The binder covers a surface made mostly of loops on a 2Fe-2S cluster-containing protein from Gammaproteobacteria. It takes in a cysteine-rich loop, a neighbouring loop with hydrophobic side chains, and charged residues on nearby strands. The binder is an antibody Fv, and residues are numbered sequentially along each chain. All structures are predicted, and every binding outcome is computed from their interfaces rather than measured.

Target sequence: MKIHLIQRQITLDFDNQTSLLNFLEQHQIHHEYQCRSGYCGSCRVKIKKGKVSYADAPLAFIQPDEILLCCCRVESDLEIEL

Starting design: VH: EVQLVQSGAEVKKPGESLKISCKGSGYTFKYFYFGWVRQMPGKGLEWMGIIDMDESLTRYSPSFQGQVTISADKSITTAYLQWSSLKASDTAMYYCARLEFTDDTIPIYWGQGTLVTVSS VL: DIVMTQTPLSSPVTLGQPASISCRSSQSLVNFQGDLMLSWLQQRPGQPPRLLIYKASNLDSGVPDRFSGSGAGTDFTLKISRVEAEDVGVYYCMQLHQSPLTFGGGTKVEIK

Modelled complex:
Amino acid sequence: MKIHLIQRQITLDFDNQTSLLNFLEQHQIHHEYQCRSGYCGSCRVKIKKGKVSYADAPLAFIQPDEILLCCCRVESDLEIEL
Amino acid sequence: EVQLVQSGAEVKKPGESLKISCKGSGYTFKYFYFGWVRQMPGKGLEWMGIIDMDESLTRYSPSFQGQVTISADKSITTAYLQWSSLKASDTAMYYCARLEFTDDTIPIYWGQGTLVTVSS
Amino acid sequence: DIVMTQTPLSSPVTLGQPASISCRSSQSLVNFQGDLMLSWLQQRPGQPPRLLIYKASNLDSGVPDRFSGSGAGTDFTLKISRVEAEDVGVYYCMQLHQSPLTFGGGTKVEIK
Repeated sequence: MKIHLIQRQITLDFDNQTSLLNFLEQHQIHHEYQCRSGYCGSCRVKIKKGKVSYADAPLAFIQPDEILLCCCRVESDLEIEL
Repeated sequence: EVQLVQSGAEVKKPGESLKISCKGSGYTFKYFYFGWVRQMPGKGLEWMGIIDMDESLTRYSPSFQGQVTISADKSITTAYLQWSSLKASDTAMYYCARLEFTDDTIPIYWGQGTLVTVSS
Repeated sequence: DIVMTQTPLSSPVTLGQPASISCRSSQSLVNFQGDLMLSWLQQRPGQPPRLLIYKASNLDSGVPDRFSGSGAGTDFTLKISRVEAEDVGVYYCMQLHQSPLTFGGGTKVEIK
């Protein structure tokens, strides 16, 4: 699946073998985190397009245009505001 | 050290309004919740709800939804619990709690409690 | 809502003897990371609650090692290997897996 980072104007191939948070770190893109498990909300980012799922419903508050980088599973190509 | 200091005990009559507070201080993680817990005389602990201080959004336990208002002022790190019209059955000890979820631990800090007495 | 059921309601214990407290959840408390999202709290008479154990088995800082926690999925146990006078109070399990957060009904530990 394609992950497009809008502000950086790059597109990466992502396969859900690790979290988006870890994947971005491997590409030298550092985002804040605290719990890495969907409870605290620190890894929250906005998206323009795409769908994700969560194995467990997050405790953190998420708006319809937001995802949690640390715990989401990518279900389509994404356009992330990063 | 994290400290939670609650407002003082209250003696009220049925029908009166009330707002109690919980002020946090000390070193903390950036992301946390405040919550309110009721303990009726001789009974156990009940979560009333939690508030995300950064988002100012609240999750109420179902039996408390619409019965109280939980709010916060993040500029002074203070959470509030509020009744528009107290009942005698609101007589209880009210604790505030601060929940911090980390990748290692799950700290919980507790206030000293606020005793609310509602009687004719 | 996840219902938490504690047994026994009261546990009178002779000083120096073990105590065991059970907590059962209506749903699994295992999150996608494999963590057991259950905490144990102690409330001594006249005091606010105190965290003892997080993630089912990890002692919070400053908690004596006579306390231990274990569990799987839906069944959890708090043990006190040798009860001391300061251990008198009410013990609560609490799940942090799903909103709303919920407590067990409590277990009173007292010296007989």

At the start, VH Phe29, Lys30 and Tyr31 meet the target around Glu32 and Gln34, while VH Phe101 and Asp103 hydrogen bond to Gln34 through their backbones. VH Tyr33 and CDR-H2 cover target Leu59, Phe61 and Arg44. CDR-L1 lies against target Arg36, Ser37 and Tyr39. This design is the first running best.

Trial 1 puts leucine in place of VH Arg59 and threonine in place of VH Asp103. Predicted affinity falls. Leucine still touches target Phe61 but cannot make arginine's hydrogen bonds to the backbone of target Leu59 and Ala60. Threonine keeps the backbone bond to target Gln34 but gives up the salt bridge to target Arg36. Either polar loss could be responsible.

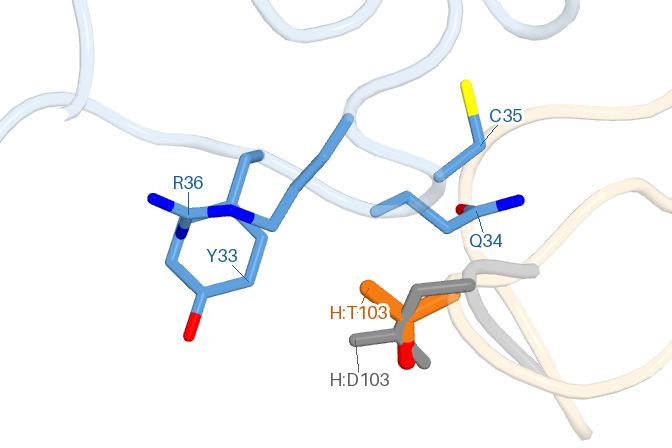
Threonine in place of VH Asp103, near target Gln34, Cys35 and Arg36, with the old side chain gray, the new one orange and target residues blue. Only one of the repeated predictions is pictured each time, with dashes for its possible hydrogen bonds; the discussion ignores those that don't recur across predictions.

Trial 2, with methionine in place of VH Arg59 and histidine in place of VL Phe32, ranks lower. Methionine rests on target Leu59 without the backbone hydrogen bonds or the Phe61 contact. Histidine lies against target Ser37 and Cys71 as phenylalanine does, but the backbone bond to target Asp56 disappears. The remaining packing apparently does not compensate.

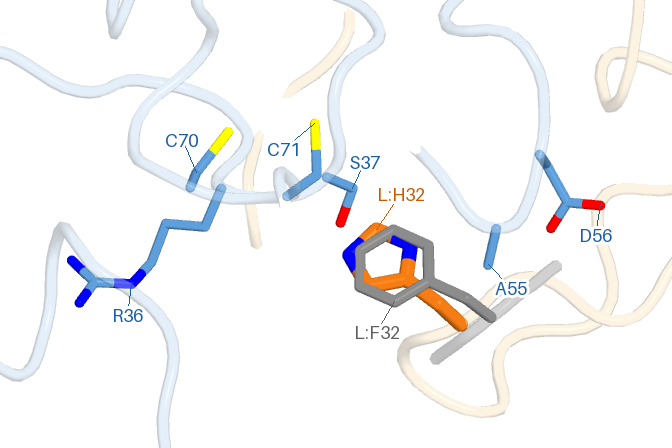
Histidine in place of VL Phe32, near target Ser37, Asp56 and Cys71.

Trial 3 introduces lysine in place of VH Glu55 and aspartate in place of VL Asn31, and ranks about level with the running best. Lysine trades a salt bridge with target Arg44 for one with target Glu66. It also brings positive charge close to Arg44, which now pairs with VH Asp52 and Asp54. The VL aspartate preserves the hydrogen bond to target Tyr39. Packing around target Leu59 thins, so gains and losses may cancel.

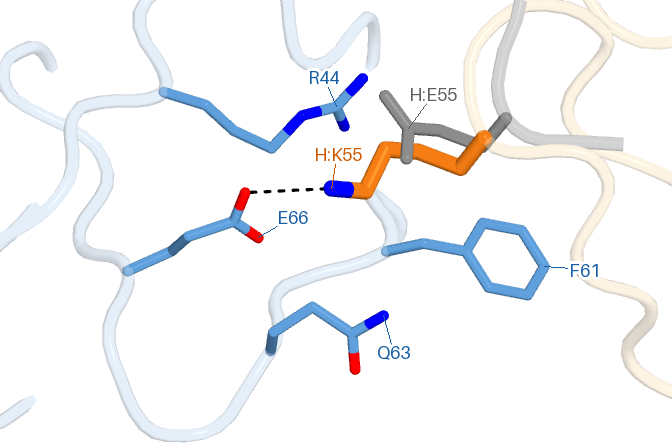
Lysine in place of VH Glu55, beside target Arg44 and Glu66.

In trial 4, serine in place of VH Phe29 and valine in place of VL Phe32 leave predicted affinity essentially unchanged. Serine hydrogen bonds to target Gln34, where the ring only packs. The small valine just grazes target Ser37 and Cys71 and lacks the backbone bond to Asp56. VH Lys30 also loses its salt bridge to target Glu32.

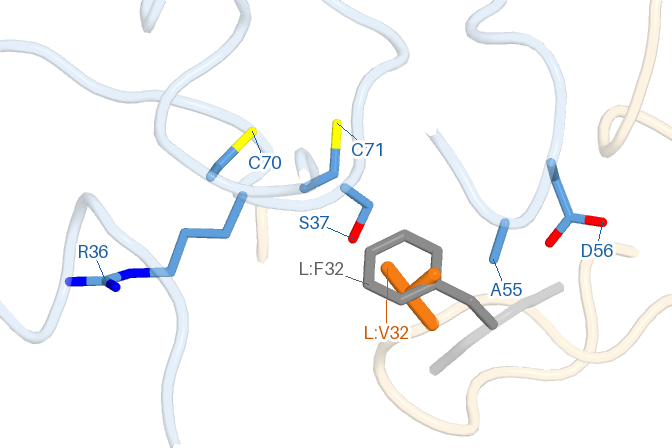
Valine in place of VL Phe32, with target Ser37, Ala55 and Cys71.

Trial 5 tests tyrosine in place of VH Asp54, with no appreciable change in rank. The aspartate has no stable target contact in the running best, and tyrosine only brushes target Arg44. The ring seems to find little to pack against.

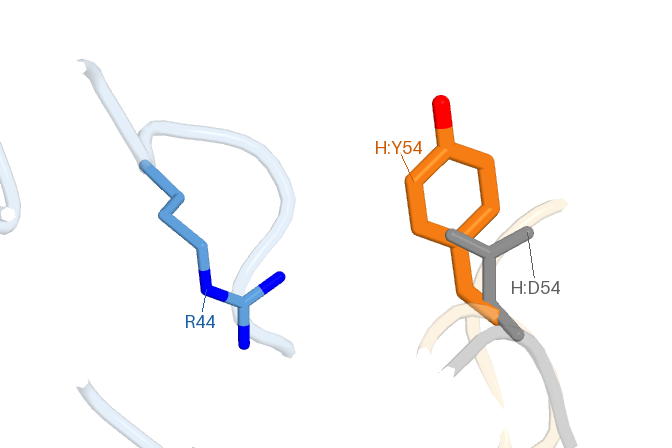
Tyrosine in place of VH Asp54, near target Arg44.

Trial 6 combines lysine in place of VH Glu55 with serine in place of VH Thr58. The calculation favors the pair, and both are carried forward. Lysine again bridges to target Glu66 while VH Asp52 and Asp54 engage target Arg44, plausibly offsetting the repulsion between lysine and arginine. VH Ile50 shifts from target Leu59 to Phe61. VH residue 58 hardly reaches Phe61 in either form, so the contacts do not clearly explain the difference from trial 3.

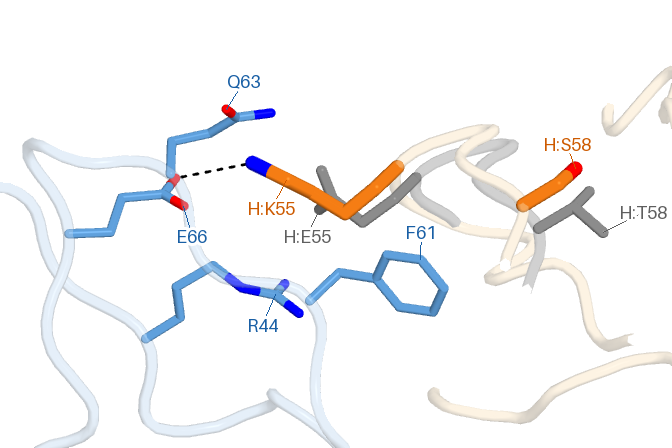
Lysine in place of VH Glu55 and serine in place of VH Thr58, with target Arg44, Phe61 and Glu66.

Trial 7 puts valine in place of VH Tyr33, lysine in place of VL Asn31 and tyrosine in place of VL Leu96. Predicted affinity falls sharply. The VH tyrosine bonds to the backbone of target Tyr39 and packs against target Phe61, and valine does neither. Lysine touches target Tyr39 and Asp56 but lacks asparagine's hydrogen bond. A new backbone bond from VL Tyr96 to target Tyr39 appears insufficient to cover these losses.

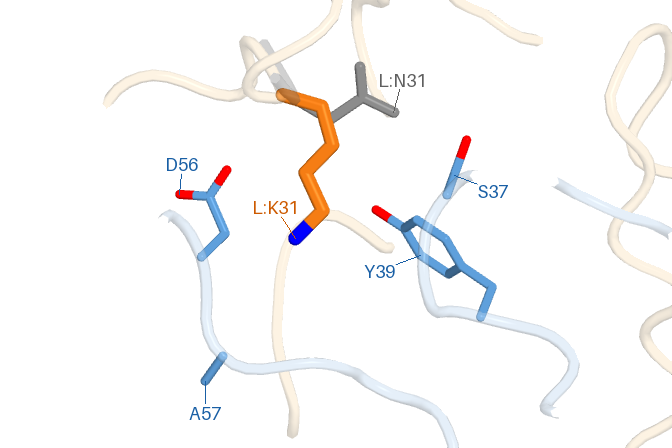
Lysine in place of VL Asn31, near target Tyr39 and Asp56.

Trial 8 brings serine in place of VH Phe29, glutamate in place of VH Lys55 and aspartate in place of VL Ser99, a set expected to reduce affinity. Glutamate regains target Arg44 but sits near the like-charged target Glu66, and VH Asp54 loses its salt bridge. This poorer charge arrangement is a plausible cause. Serine makes only marginal contact with target Gln34 here, and the VL aspartate lies against the nonpolar target Leu59.

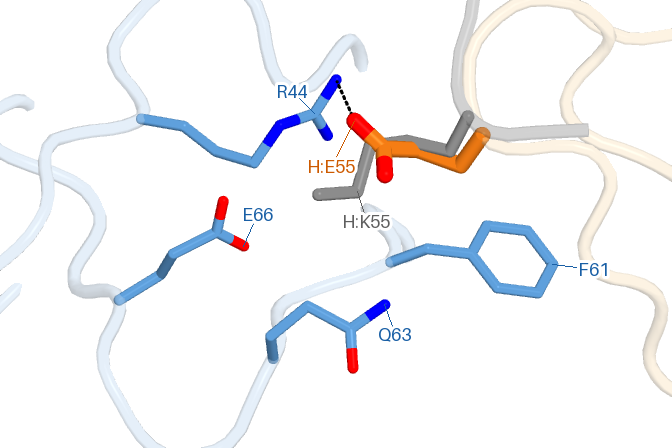
Glutamate in place of VH Lys55, beside target Arg44 and Glu66.

Trial 9 has leucine in place of VH Phe29, aspartate in place of VH Leu57 and asparagine in place of VH Asp103. It ranks lower. Leucine maintains the packing against target Gln34, and asparagine keeps its backbone bond there while losing contact with target Cys35. Aspartate still meets target Phe61, but a carboxylate is probably a poorer partner than leucine for that hydrophobic ring.

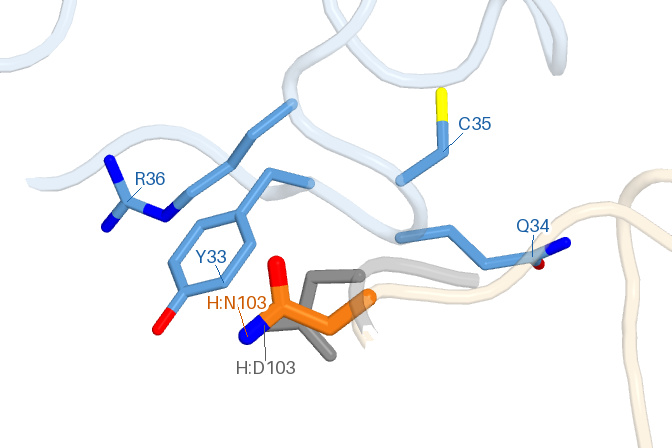
Asparagine in place of VH Asp103, with target Gln34, Cys35 and Arg36.

In trial 10, valine in place of VH Arg59 together with arginine in place of VH Thr102 is disfavored by the calculation. Valine retains contact with target Phe61, but its side chain cannot hydrogen bond to the backbone of target Leu59. VH residue 102 merely skims target Gln34 and Cys35 before and after, making the missing bond the likelier cause.

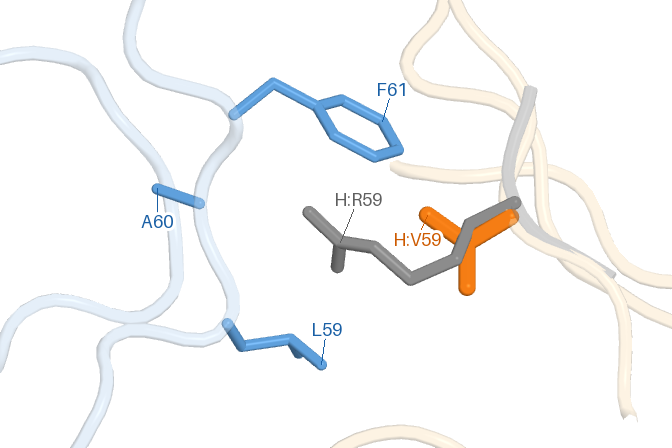
Valine in place of VH Arg59, near target Leu59, Ala60 and Phe61.

Trial 11 uses leucine in place of VH Phe29, aspartate in place of VH Lys55 and arginine in place of VL Gln33, and predicted affinity falls. The short, acidic aspartate loses the bridge to target Glu66 and scarcely reaches Arg44, which may account for the decline. Arginine exchanges a hydrogen bond to the backbone of target Arg36 for packing against Arg36 and Ser37, bringing like charges close. Leucine again lies on target Gln34.

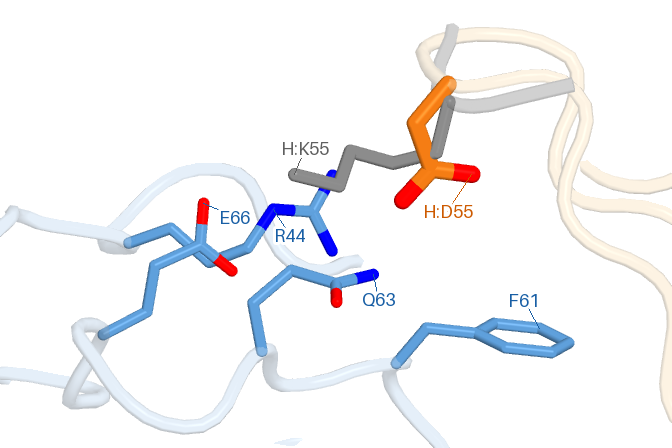
Aspartate in place of VH Lys55, with target Arg44, Phe61 and Glu66.

Trial 12 sets asparagine in place of VH Tyr31, aspartate in place of VH Lys55 and phenylalanine in place of VL His97. The design ranks far lower. Its position on the target cannot be modelled reliably, so the new contacts are unknown. In the running best, the tyrosine spans target Glu32, Gln34, Cys40 and Ser42, the lysine pairs with Glu66, and the histidine touches Asp56. Removing these side chains together may leave too little to orient the Fv.

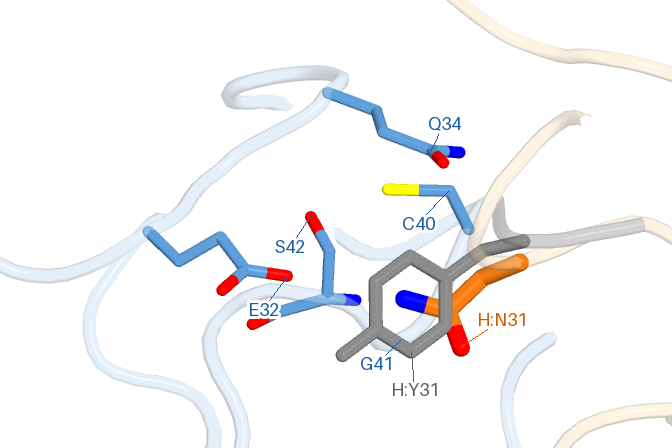
Asparagine in place of VH Tyr31, with target Glu32, Gln34, Cys40 and Ser42.

Trial 13 carries glutamine in place of VH Arg59, isoleucine in place of VH Asp103 and aspartate in place of VL Ser99. These substitutions are expected to reduce affinity. Glutamine touches target Phe61 but, although polar, does not reproduce arginine's bond to the backbone of target Leu59. Isoleucine adds packing against target Tyr33 and Arg36, apparently without making up the difference. VL residue 99 stays at the fringe of the interface.

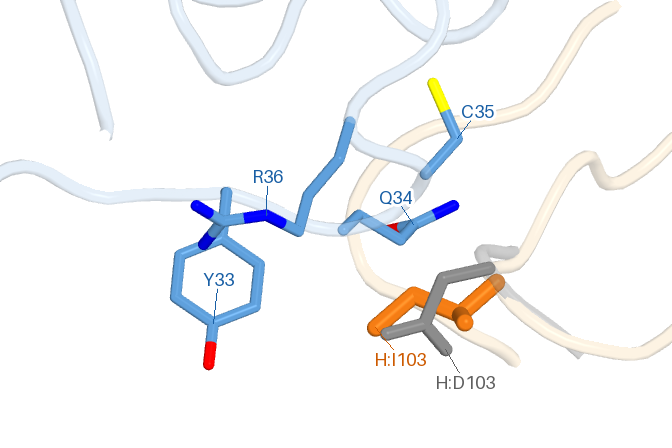
Isoleucine in place of VH Asp103, near target Tyr33, Cys35 and Arg36.

Trial 14 puts glutamate in place of VH Asp52, lysine in place of VH Thr105 and arginine in place of VL Gln33. Predicted affinity rises, and all three enter the running best. Glutamate, longer by a methylene, keeps the salt bridge to target Arg44 while reaching Ala60 and hydrogen bonding to the Phe61 backbone. VH Tyr33 gains a bond to the backbone of target Ala60 and, with VH Ile50, moves its packing from target Phe61 to Leu59. The VL arginine again swaps a hydrogen bond for packing on target Arg36 and Ser37, and the lysine makes no lasting contact. The network around the glutamate offers an explanation, though no substitution is isolated.

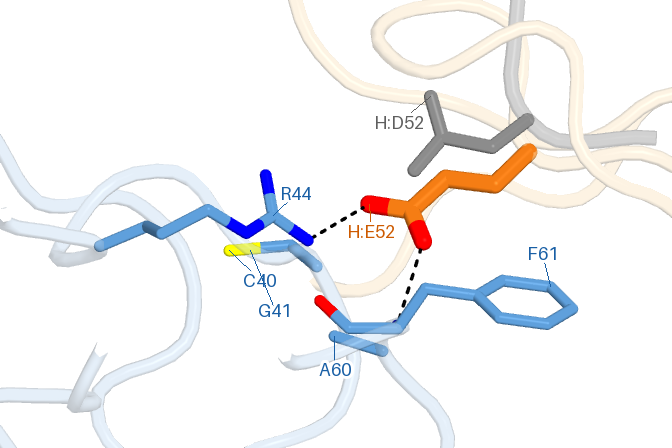
Glutamate in place of VH Asp52, with target Arg44, Ala60 and Phe61.

Trial 15, serine in place of VH Phe29 alone, is expected to enhance affinity and is retained. A hydrogen bond to target Gln34 replaces ring packing, although VH Lys30 loses its salt bridge to target Glu32 and VH Tyr31 sheds some packing. A hydroxyl may suit the glutamine amide better. The same serine accompanies no gain in trials 4 and 8, so other substitutions may mask its benefit, or it may depend on the background.

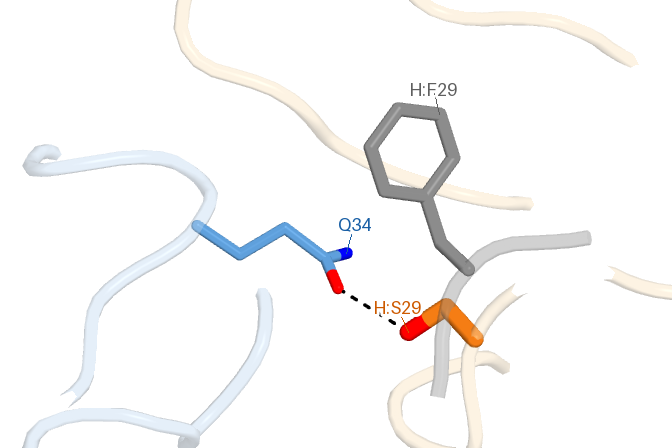
Serine in place of VH Phe29, beside target Gln34.

Trial 16 introduces phenylalanine in place of VH Arg59, valine in place of VH Asp103 and phenylalanine in place of VL Ser99. The calculation strongly disfavors it. The VH phenylalanine holds none of arginine's contacts, and VH Tyr33 and Ile50 come away from target Leu59, which the VL phenylalanine now touches. Valine keeps the backbone bond to target Gln34 but loses the salt bridge to Arg36 that aspartate makes in this running best. Added hydrophobicity seems a poor exchange for these polar contacts.

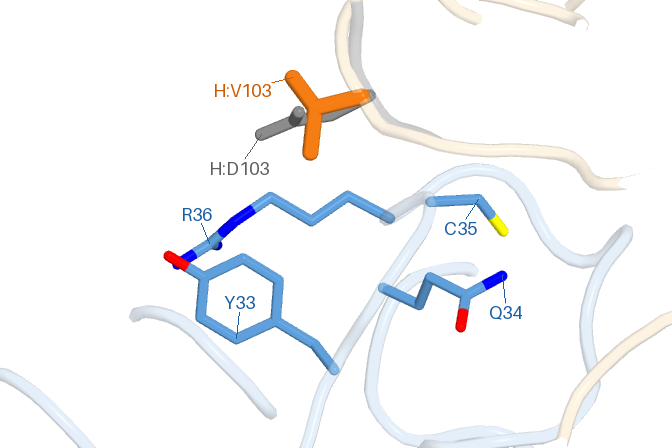
Valine in place of VH Asp103, near target Gln34, Cys35 and Arg36.

In trial 17, with alanine in place of VH Tyr31, serine in place of VH Thr102 and tyrosine in place of VL Arg33, predicted affinity falls steeply. Alanine preserves the backbone bond to target Gln34 and touches Cys40, but loses the hydrogen bond to Glu32 and the packing on Glu32, Gly41 and Ser42. VH Ser29 and Asp54 also lose their polar contacts. The VL tyrosine gains bonds to the backbone of target Arg36 and Cys70, and VH residue 102 remains peripheral, so the missing VH ring is the likeliest cause.

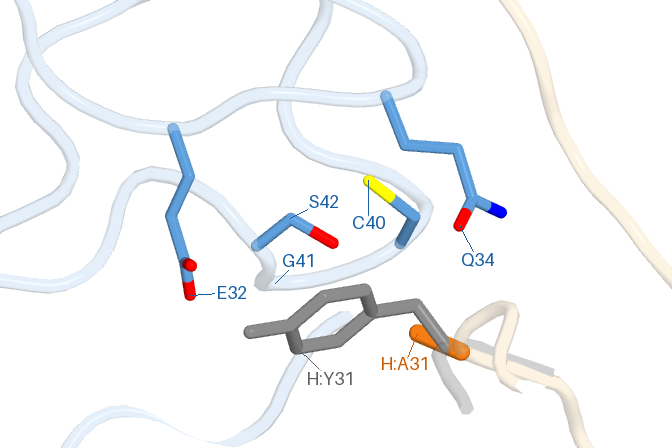
Alanine in place of VH Tyr31, with target Glu32, Gln34, Cys40 and Ser42.

Trial 18 tests glycine in place of VH Lys55, and the design ranks far lower. Without a side chain, the position loses both its salt bridge to target Glu66 and its packing on Arg44. VH Tyr33 and Glu52 lose their contacts with target Ala60, and VH Ser29 its bond to target Gln34. The cost belongs to this one substitution, and may reflect a more flexible CDR-H2 as well as the missing charge.

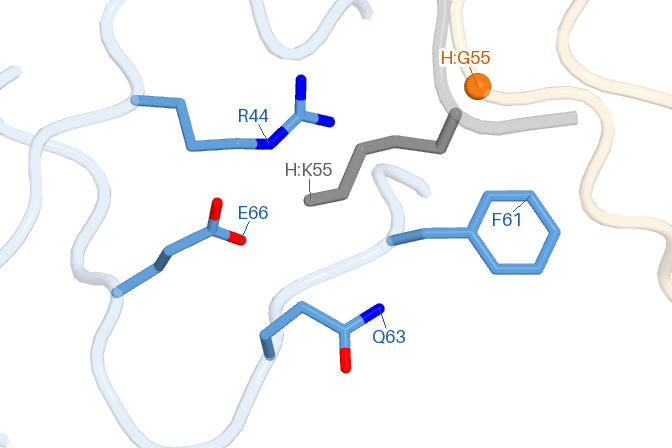
Glycine in place of VH Lys55, near target Arg44 and Glu66.

The best design overall comes from trial 15. It ranks far higher than the start and has a confidently predicted interface, carrying the new residues Ser29, Glu52, Lys55, Ser58 and Lys105 in VH and Arg33 in VL.

Final design: VH: EVQLVQSGAEVKKPGESLKISCKGSGYTSKYFYFGWVRQMPGKGLEWMGIIEMDKSLSRYSPSFQGQVTISADKSITTAYLQWSSLKASDTAMYYCARLEFTDDKIPIYWGQGTLVTVSS VL: DIVMTQTPLSSPVTLGQPASISCRSSQSLVNFRGDLMLSWLQQRPGQPPRLLIYKASNLDSGVPDRFSGSGAGTDFTLKISRVEAEDVGVYYCMQLHQSPLTFGGGTKVEIK

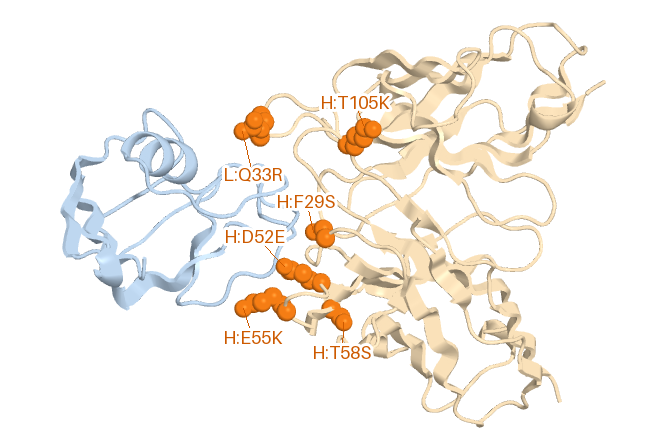
The whole final complex, with the target pale blue, the binder pale orange and side chains that differ from the start as orange spheres.

Against this target, the predictions favor matched charges and hydrogen bonds to loop backbone. Target Arg44 and Glu66 are best met by a mixed patch, with acids at VH 52 and 54 and lysine at VH 55. Glutamate at VH 52 is also long enough to reach the target backbone. Target Leu59 to Phe61 takes hydrophobic packing from VH Ile50, Leu57 and Phe101, together with hydrogen bonds from VH Tyr33 and Arg59. Around target Glu32 to Arg36, the preferred residues are a small hydroxyl side chain at VH 29, tyrosine at VH 31 and aspartate at VH 103. VL Asn31, Phe32, Arg33 and Met37 complete the cover around target Ser37 and Tyr39, while VH Ser58 and Lys105 have no demonstrated role of their own.

The clearest thing to avoid is glycine at VH 55, and designs that return an acid there also rank lower. So does every design that replaces VH Tyr31, Tyr33, Leu57, Arg59 or Asp103, although those substitutions are tested only in combination. Extra hydrophobic contact bought at the expense of the polar bonds made by VH Arg59 and Asp103 is not expected to improve affinity.